Target, the AIDA autotransporter of Salmonella enterica (possibly one domain of it): MTKEGDGTLILSNTANDYGNTNINGGTLSANDAAALGSGDVAIAENAKLELGQGTLDNNVTGGGQIIKSGSGDLIVTGDNTYSGGTTITGGMLTADHADSLGTGAIANNGVLQVGEGELENTLSGSGSLVKTGMGELTLSGDNTYSGRHHHCRWCADCR

Starting design, an antibody Fv: VH: EVQLVESGGGLVQPGGSLRLSCAASGFDIDEHRMHWVRQAPGKGLEWVASIRTSRGSISYADSVKGRFTISADTSKNTAYLQMNSLRAEDTAVYYCARESREVVNGTLAYLLGYWGQGTLVTVSS VL: DIQMTQSPSSLSASVGDRVTITCRASQSIYNYLAWYQQKPGKAPKLLIYSASTLQSGVPSRFSGSRSGTDFTLTISSLQPEDFATYYCQQTLNSPLTFGQGTKVEIK

Residues are numbered sequentially along each chain, not by an antibody scheme. All structures and binding outcomes here were predictions, with no experimental measurement behind them.

The site combined an acidic patch at target D96 and E116, a strand surface around I75, T94 and Q113, and a loop running from T132 through M134 to E136. In the starting model, heavy-chain R33, R52 and R101 formed salt bridges to the acidic patch, while heavy-chain V103, T107 and L108 of CDR-H3 lay across the strands. Target M134 sat between the two antibody chains, surrounded by heavy-chain H35, E99, Y110 and L112 and light-chain T91 and L96.

## Candidate 1

With heavy-chain R55→N / light-chain Y30→G applied, predicted binding was greatly reduced relative to the starting design. The arginine in CDR-H2 had rested against target H97, and the tyrosine in CDR-L1 against target H151. Shortening one side chain and removing the other plausibly cost both chains some contact, but the complex could not be modelled reliably enough to check. The starting design was kept.

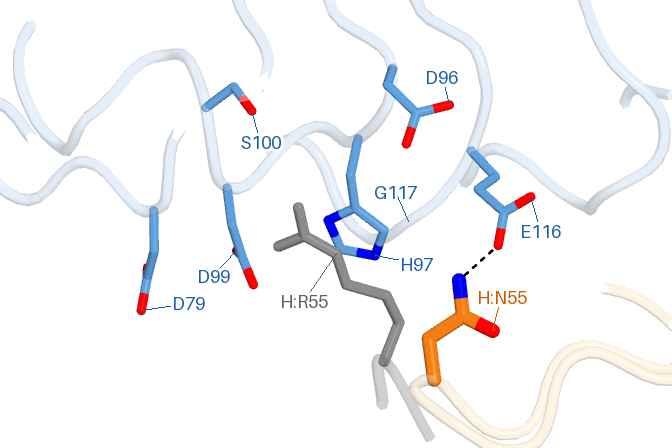
Heavy-chain R55→N near target D96, H97 and D99, with the old side chain gray, the new one orange and target residues blue. The close-ups each come from a single predicted structure, whose polar contacts are dashed; some don't hold up in repeat predictions, and the text doesn't count them.

## Candidate 2

In the heavy-chain R55→K / R101→K variant, modelled binding was stronger than in the starting design. Heavy-chain K55 stayed against target H97 and added a salt bridge to D99. Heavy-chain K101 preserved the arginine's packing and salt bridge with target D96. The added charge pair was the likeliest explanation, although neither replacement was tried alone. Both were carried forward.

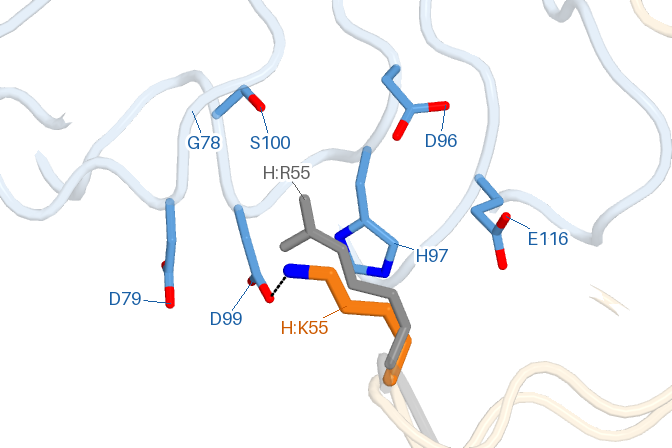
Heavy-chain R55→K with target D79, H97 and D99.

## Candidate 3

Heavy-chain L108→Y / light-chain S28→N, when placed in the best design so far, shifted predicted binding unfavorably. The tyrosine covered target I75, T94 and D96, as the leucine had. Light-chain S28 had made a backbone hydrogen bond with target H151, whereas asparagine found no lasting partner. Heavy-chain S57 also lost its hydrogen bond to target E116. Polar contacts appeared to have been given up for no new packing, and the pair was dropped.

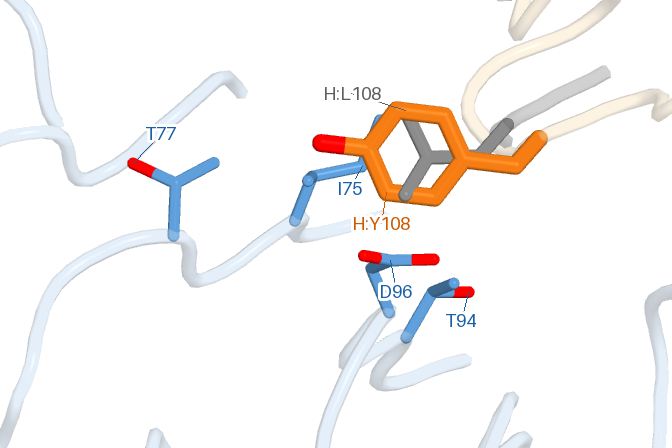
Heavy-chain L108→Y with target I75, T94 and D96.

## Candidate 4

Heavy-chain V103→L / L112→A was predicted to strongly disfavor complex formation. The valine had contacted target I75, and the leucine had formed part of the enclosure around target M134. No dependable bound structure emerged. Alanine may have opened a gap beside the methionine, or the larger residue at heavy-chain 103 may have crowded the strand surface. Neither was retained.

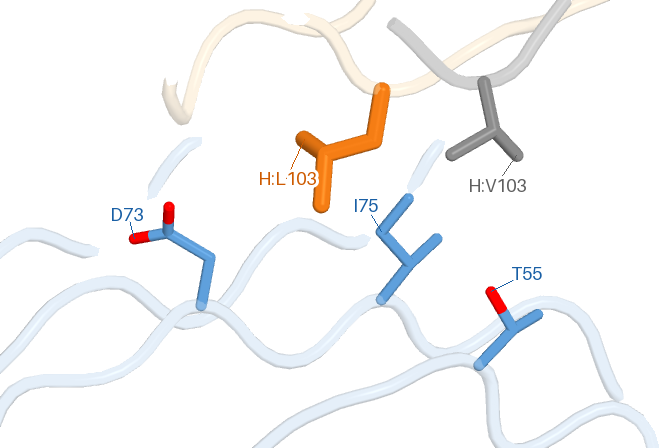
Heavy-chain V103→L with target T55, D73 and I75.

## Candidate 5

For heavy-chain G106→D / Y110→I, the computed call was much worse. The glycine had grazed target D73, I75 and M92. The tyrosine had hydrogen-bonded to target D96 and lain along T132, G133 and M134. The new binding geometry was uncertain, but aspartate would put a negative charge near target D73, and isoleucine offers neither a flat ring nor a hydroxyl. The candidate was set aside.

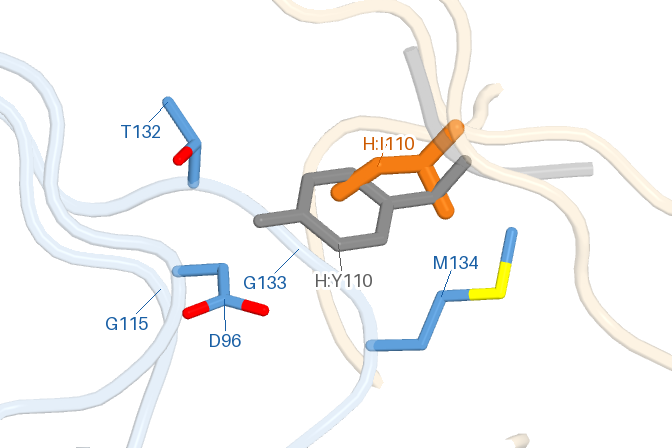
Heavy-chain Y110→I with target D96, T132, G133 and M134.

## Candidate 6

With heavy-chain E99→W / light-chain Y32→P / light-chain S94→F, the Fv was expected to bind far less avidly. All three positions faced the target loop: the glutamate touched M134, the tyrosine touched T132, and the serine skirted M134, G135 and E136. The variant could not be placed convincingly on the target. The large aromatic groups may have overfilled this region, and proline may have distorted CDR-L1. None was kept.

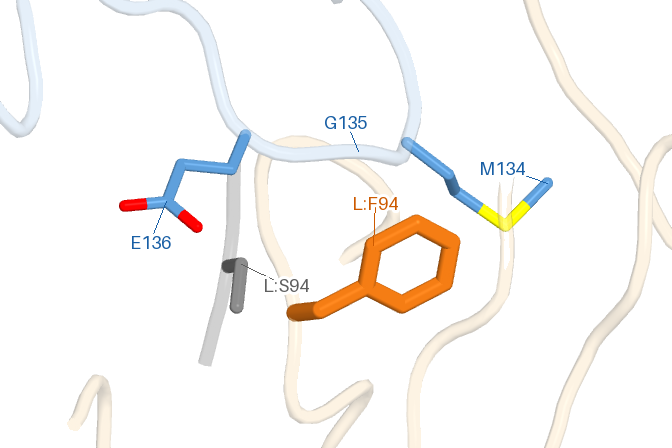
Light-chain S94→F with target M134, G135 and E136.

## Candidate 7

With heavy-chain G106→V / L108→F / Y110→Q applied, predicted binding fell sharply. These CDR-H3 residues had spanned the site, from the glycine's faint contact near target D73, through the leucine on I75, T94 and D96, to the tyrosine along the M134 loop. No trustworthy new contacts could be read. Lost glycine flexibility, extra bulk over the strands and removal of the tyrosine ring were all possible causes. The best design so far stood.

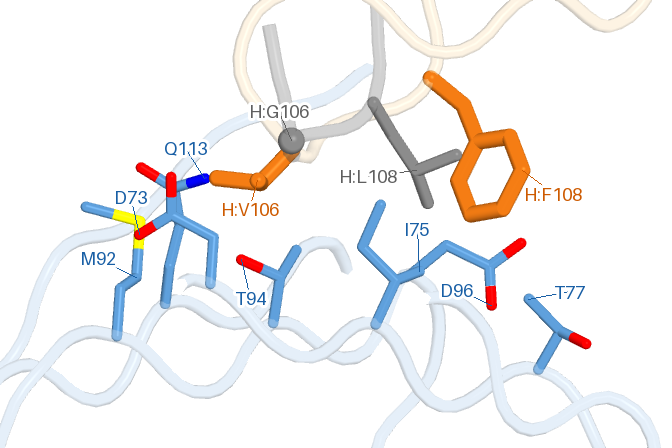
Heavy-chain G106→V / L108→F with target D73, I75, M92, T94 and D96.

## Candidate 8

In the heavy-chain G106→H / light-chain Q27→Y / light-chain N93→T variant, the modelled association was weaker than in the best design so far. The histidine settled against target D73, and light-chain position 27 merely exchanged a glancing contact with target H151 for one with W154. Light-chain T93 made a backbone hydrogen bond with target G133 but lacked the asparagine's contact with K131. That loss may have mattered, though the contacts did not clearly explain the decline. The replacements were discarded.

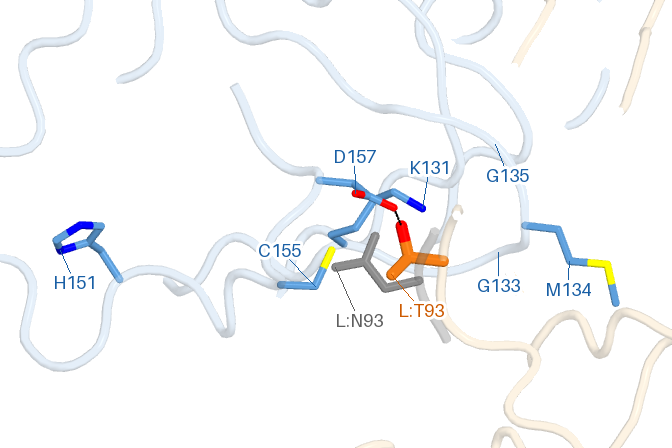
Light-chain N93→T with target K131, G133 and H151.

## Candidate 9

Light-chain L92→V / L96→W, when placed in the best design so far, moved computed binding in an unfavorable direction. The valine showed a backbone hydrogen bond with target G133 but gave up the leucine's packing against T132 and H151. The tryptophan still touched target M134, yet the methionine's surroundings changed: heavy-chain E99, Y110 and L112 lost contact with it, while heavy-chain R33 and W47 gained contact. The bulky ring had probably displaced it from its seat. A new hydrogen bond from light-chain Y32 to target Q113 apparently did not compensate, and the pair was not adopted.

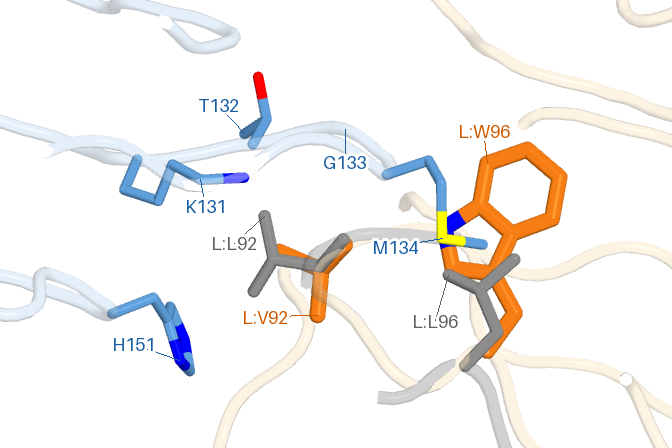
Light-chain L92→V / L96→W with target T132, G133, M134 and H151.

## Candidate 10

Heavy-chain N105→A / L108→I / Y110→M heavily disfavored complex formation in the prediction. The asparagine had only brushed target D73, so the other two replacements were the more natural suspects. Isoleucine branches closer to the backbone than leucine and might fit differently over target I75 and T94, while methionine could not reproduce the tyrosine's ring or its hydrogen bond to target D96. Without a reliable model of the complex, this remained conjecture. Nothing was carried forward.

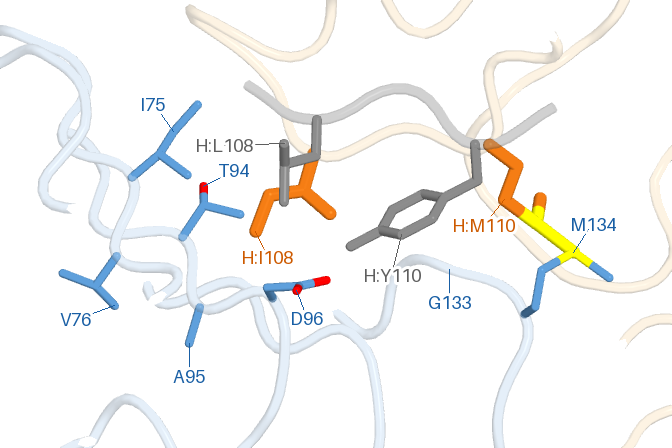
Heavy-chain L108→I / Y110→M with target I75, T94, D96, G133 and M134.

## Candidate 11

For heavy-chain R52→K / K55→Y, the predicted call was far worse. The arginine had bridged target D96 and E116, but lysine in its place held no stable contact despite having the same charge. This suggested that the reach and broad guanidinium group of arginine mattered there. The tyrosine hydrogen-bonded to target D96 and leaned on H97 and E116, but forfeited the salt bridge to D99. CDR-H2 had thus lost its charge pairing with the acidic patch, and the candidate was rejected.

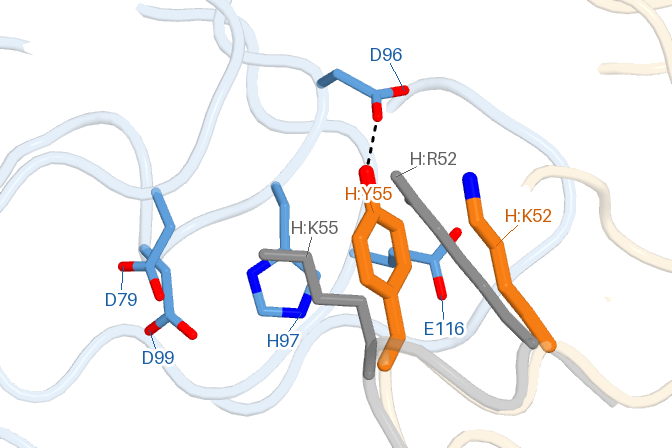
Heavy-chain R52→K / K55→Y with target D96, H97, D99 and E116.

## Candidate 12

With heavy-chain R52→Y / L108→Y, the Fv was predicted to hold the target much less tightly. Its bound position was unresolved, but a neutral tyrosine could not replace the arginine's salt bridges to target D96 and E116. Heavy-chain L108→Y had also appeared in the milder setback of candidate 3, which pointed toward the lost arginine as the larger problem without isolating it. Both replacements were dropped.

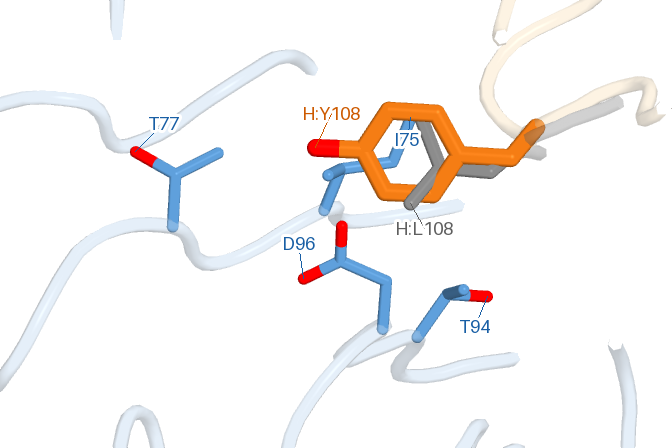
Heavy-chain L108→Y beside target I75, T77, T94 and D96.

## Candidate 13

With light-chain L92→Q / N93→D applied, predicted binding was enhanced. In CDR-L3, the leucine had lain against target T132 and H151. Glutamine kept the H151 contact and hydrogen-bonded to the backbone of target K131. Aspartate retained the asparagine's packing against K131 and added salt bridges to target K131 and R153, so a negative charge seemed to suit this basic edge of the site.

Light-chain T91, Q92 and D93 all made backbone hydrogen bonds with target G133. Elsewhere, heavy-chain S59 gained a hydrogen bond to target E136, and heavy-chain H35 lost touch with M134. The pair was carried forward together.

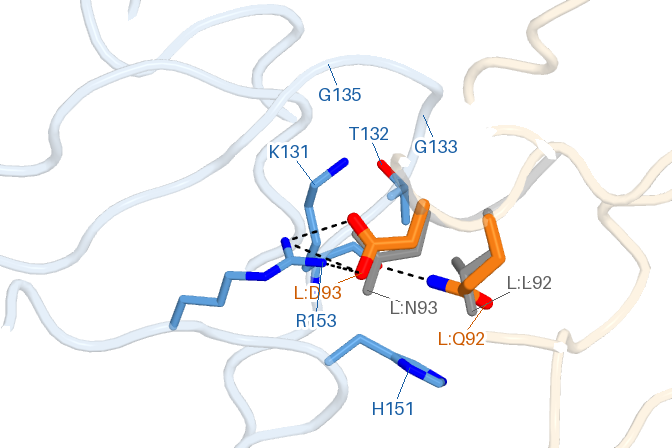
Light-chain L92→Q / N93→D with target K131, G133, H151 and R153.

## Candidate 14

In the heavy-chain I29→V / light-chain Y32→Q / light-chain L96→A variant, computed binding was stronger than in the best design so far. Heavy-chain position 29 had no persistent target contact before or after. The glutamine replaced tyrosine packing against target T132 with a hydrogen bond, and the alanine still touched target M134.

Heavy-chain H35 regained that methionine as heavy-chain Y110 left it, and the hydrogen bond from heavy-chain S59 to target E136 disappeared. Set beside the tryptophan of candidate 9, the result hinted that a small residue at light-chain 96 let the methionine settle more comfortably, but the credit could not be divided. All three replacements were kept.

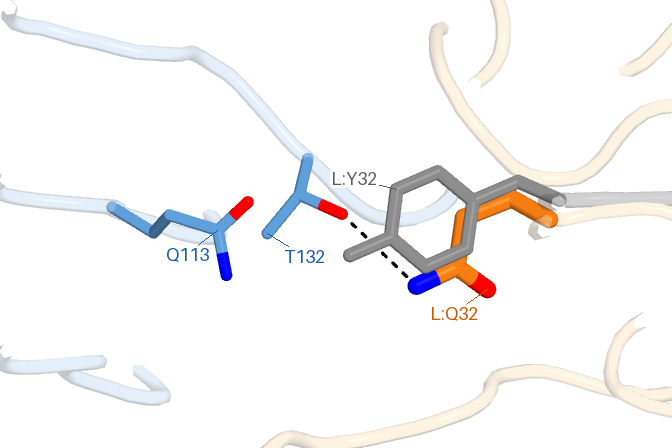
Light-chain Y32→Q with target Q113 and T132.

## Candidate 15

Heavy-chain S59→D / T107→F / Y110→S, when placed in the best design so far, shifted predicted binding very unfavorably. Aspartate brought a like charge close to target E136, where serine had rested. Phenylalanine reached target M92 but sacrificed the threonine's hydrogen bonds to T94 and Q113. The new serine touched target M134 instead of covering T132 and G133.

The acidic patch was affected too: heavy-chain K55 lost a salt bridge it had by then formed with target D79, heavy-chain S57 its hydrogen bond to E116, and heavy-chain K101 its packing against D96. Repulsion and lost polar contacts probably acted together, and the candidate was abandoned.

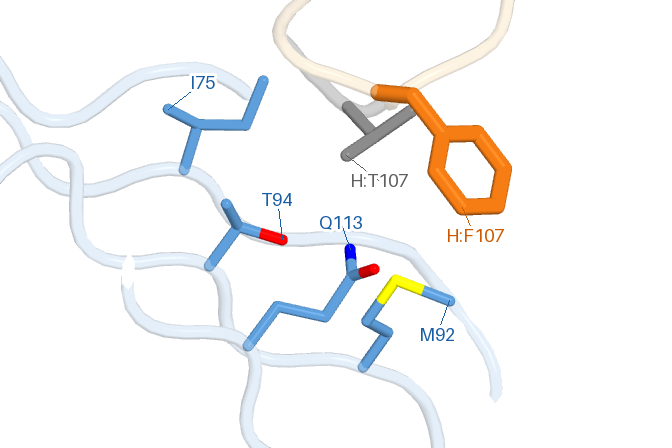
Heavy-chain T107→F with target M92, T94 and Q113.

## Candidate 16

Heavy-chain K101→R / V103→I was predicted to leave complex formation about unchanged. Arginine paired with target E116 as well as D96, and isoleucine reached target T55 as well as I75. The lysine's packing against D96 was gone, however, as was the salt bridge from heavy-chain K55 to target D79. Gains and losses may have cancelled, and the pair was not adopted.

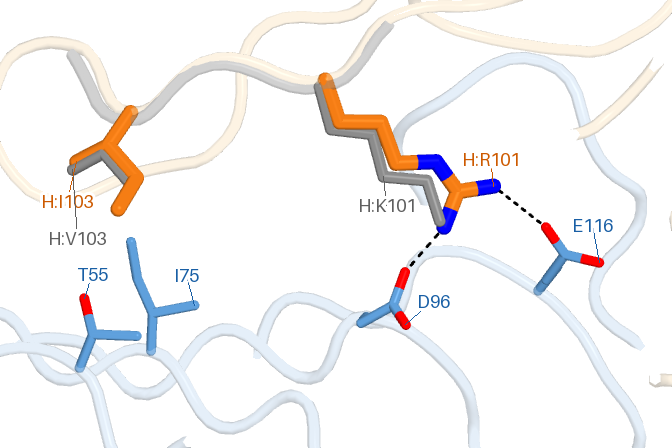
Heavy-chain K101→R / V103→I with target T55, I75, D96 and E116.

## Final design

Candidate 14 was the best overall, with a confidently modelled interface and far better predicted binding than the start. It carried heavy-chain I29→V / R55→K / R101→K and light-chain Y32→Q / L92→Q / N93→D / L96→A.

Final sequence: VH: EVQLVESGGGLVQPGGSLRLSCAASGFDVDEHRMHWVRQAPGKGLEWVASIRTSKGSISYADSVKGRFTISADTSKNTAYLQMNSLRAEDTAVYYCARESKEVVNGTLAYLLGYWGQGTLVTVSS VL: DIQMTQSPSSLSASVGDRVTITCRASQSIYNQLAWYQQKPGKAPKLLIYSASTLQSGVPSRFSGSRSGTDFTLTISSLQPEDFATYYCQQTQDSPATFGQGTKVEIK

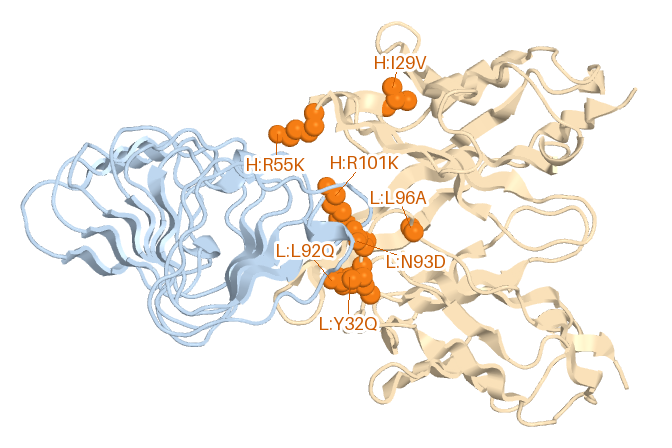
The whole final complex, with the target pale blue, the binder pale orange and side chains that differ from the start as orange spheres.

## What the predictions favored

Because replacements always came in groups, preferences at single positions remained inferences. Facing target D79, D96, D99 and E116, the predictions favored a positively charged heavy-chain surface: arginine at 33 and 52, lysine at 55, and lysine or arginine at 101. Over the strands they favored moderately sized aliphatic residues, valine or isoleucine at heavy-chain 103 and leucine at 108, with heavy-chain T107 supplying hydrogen bonds.

Around target M134, the preferred lining was heavy-chain H35, E99 and L112 with light-chain T91 and a small light-chain residue at 96. Heavy-chain Y110 covered the adjoining loop. Along target K131 to G133, the predictions favored polar light-chain partners: glutamine at 32 and 92, aspartate at 93, and a CDR-L3 backbone positioned to hydrogen-bond with G133.

The predictions argued against crowding the methionine with new aromatic groups, removing the CDR-H2 salt bridges, and placing acidic residues beside target D73 or E136. Every candidate that replaced heavy-chain R52, G106, L108 or Y110 was also predicted to bind less well.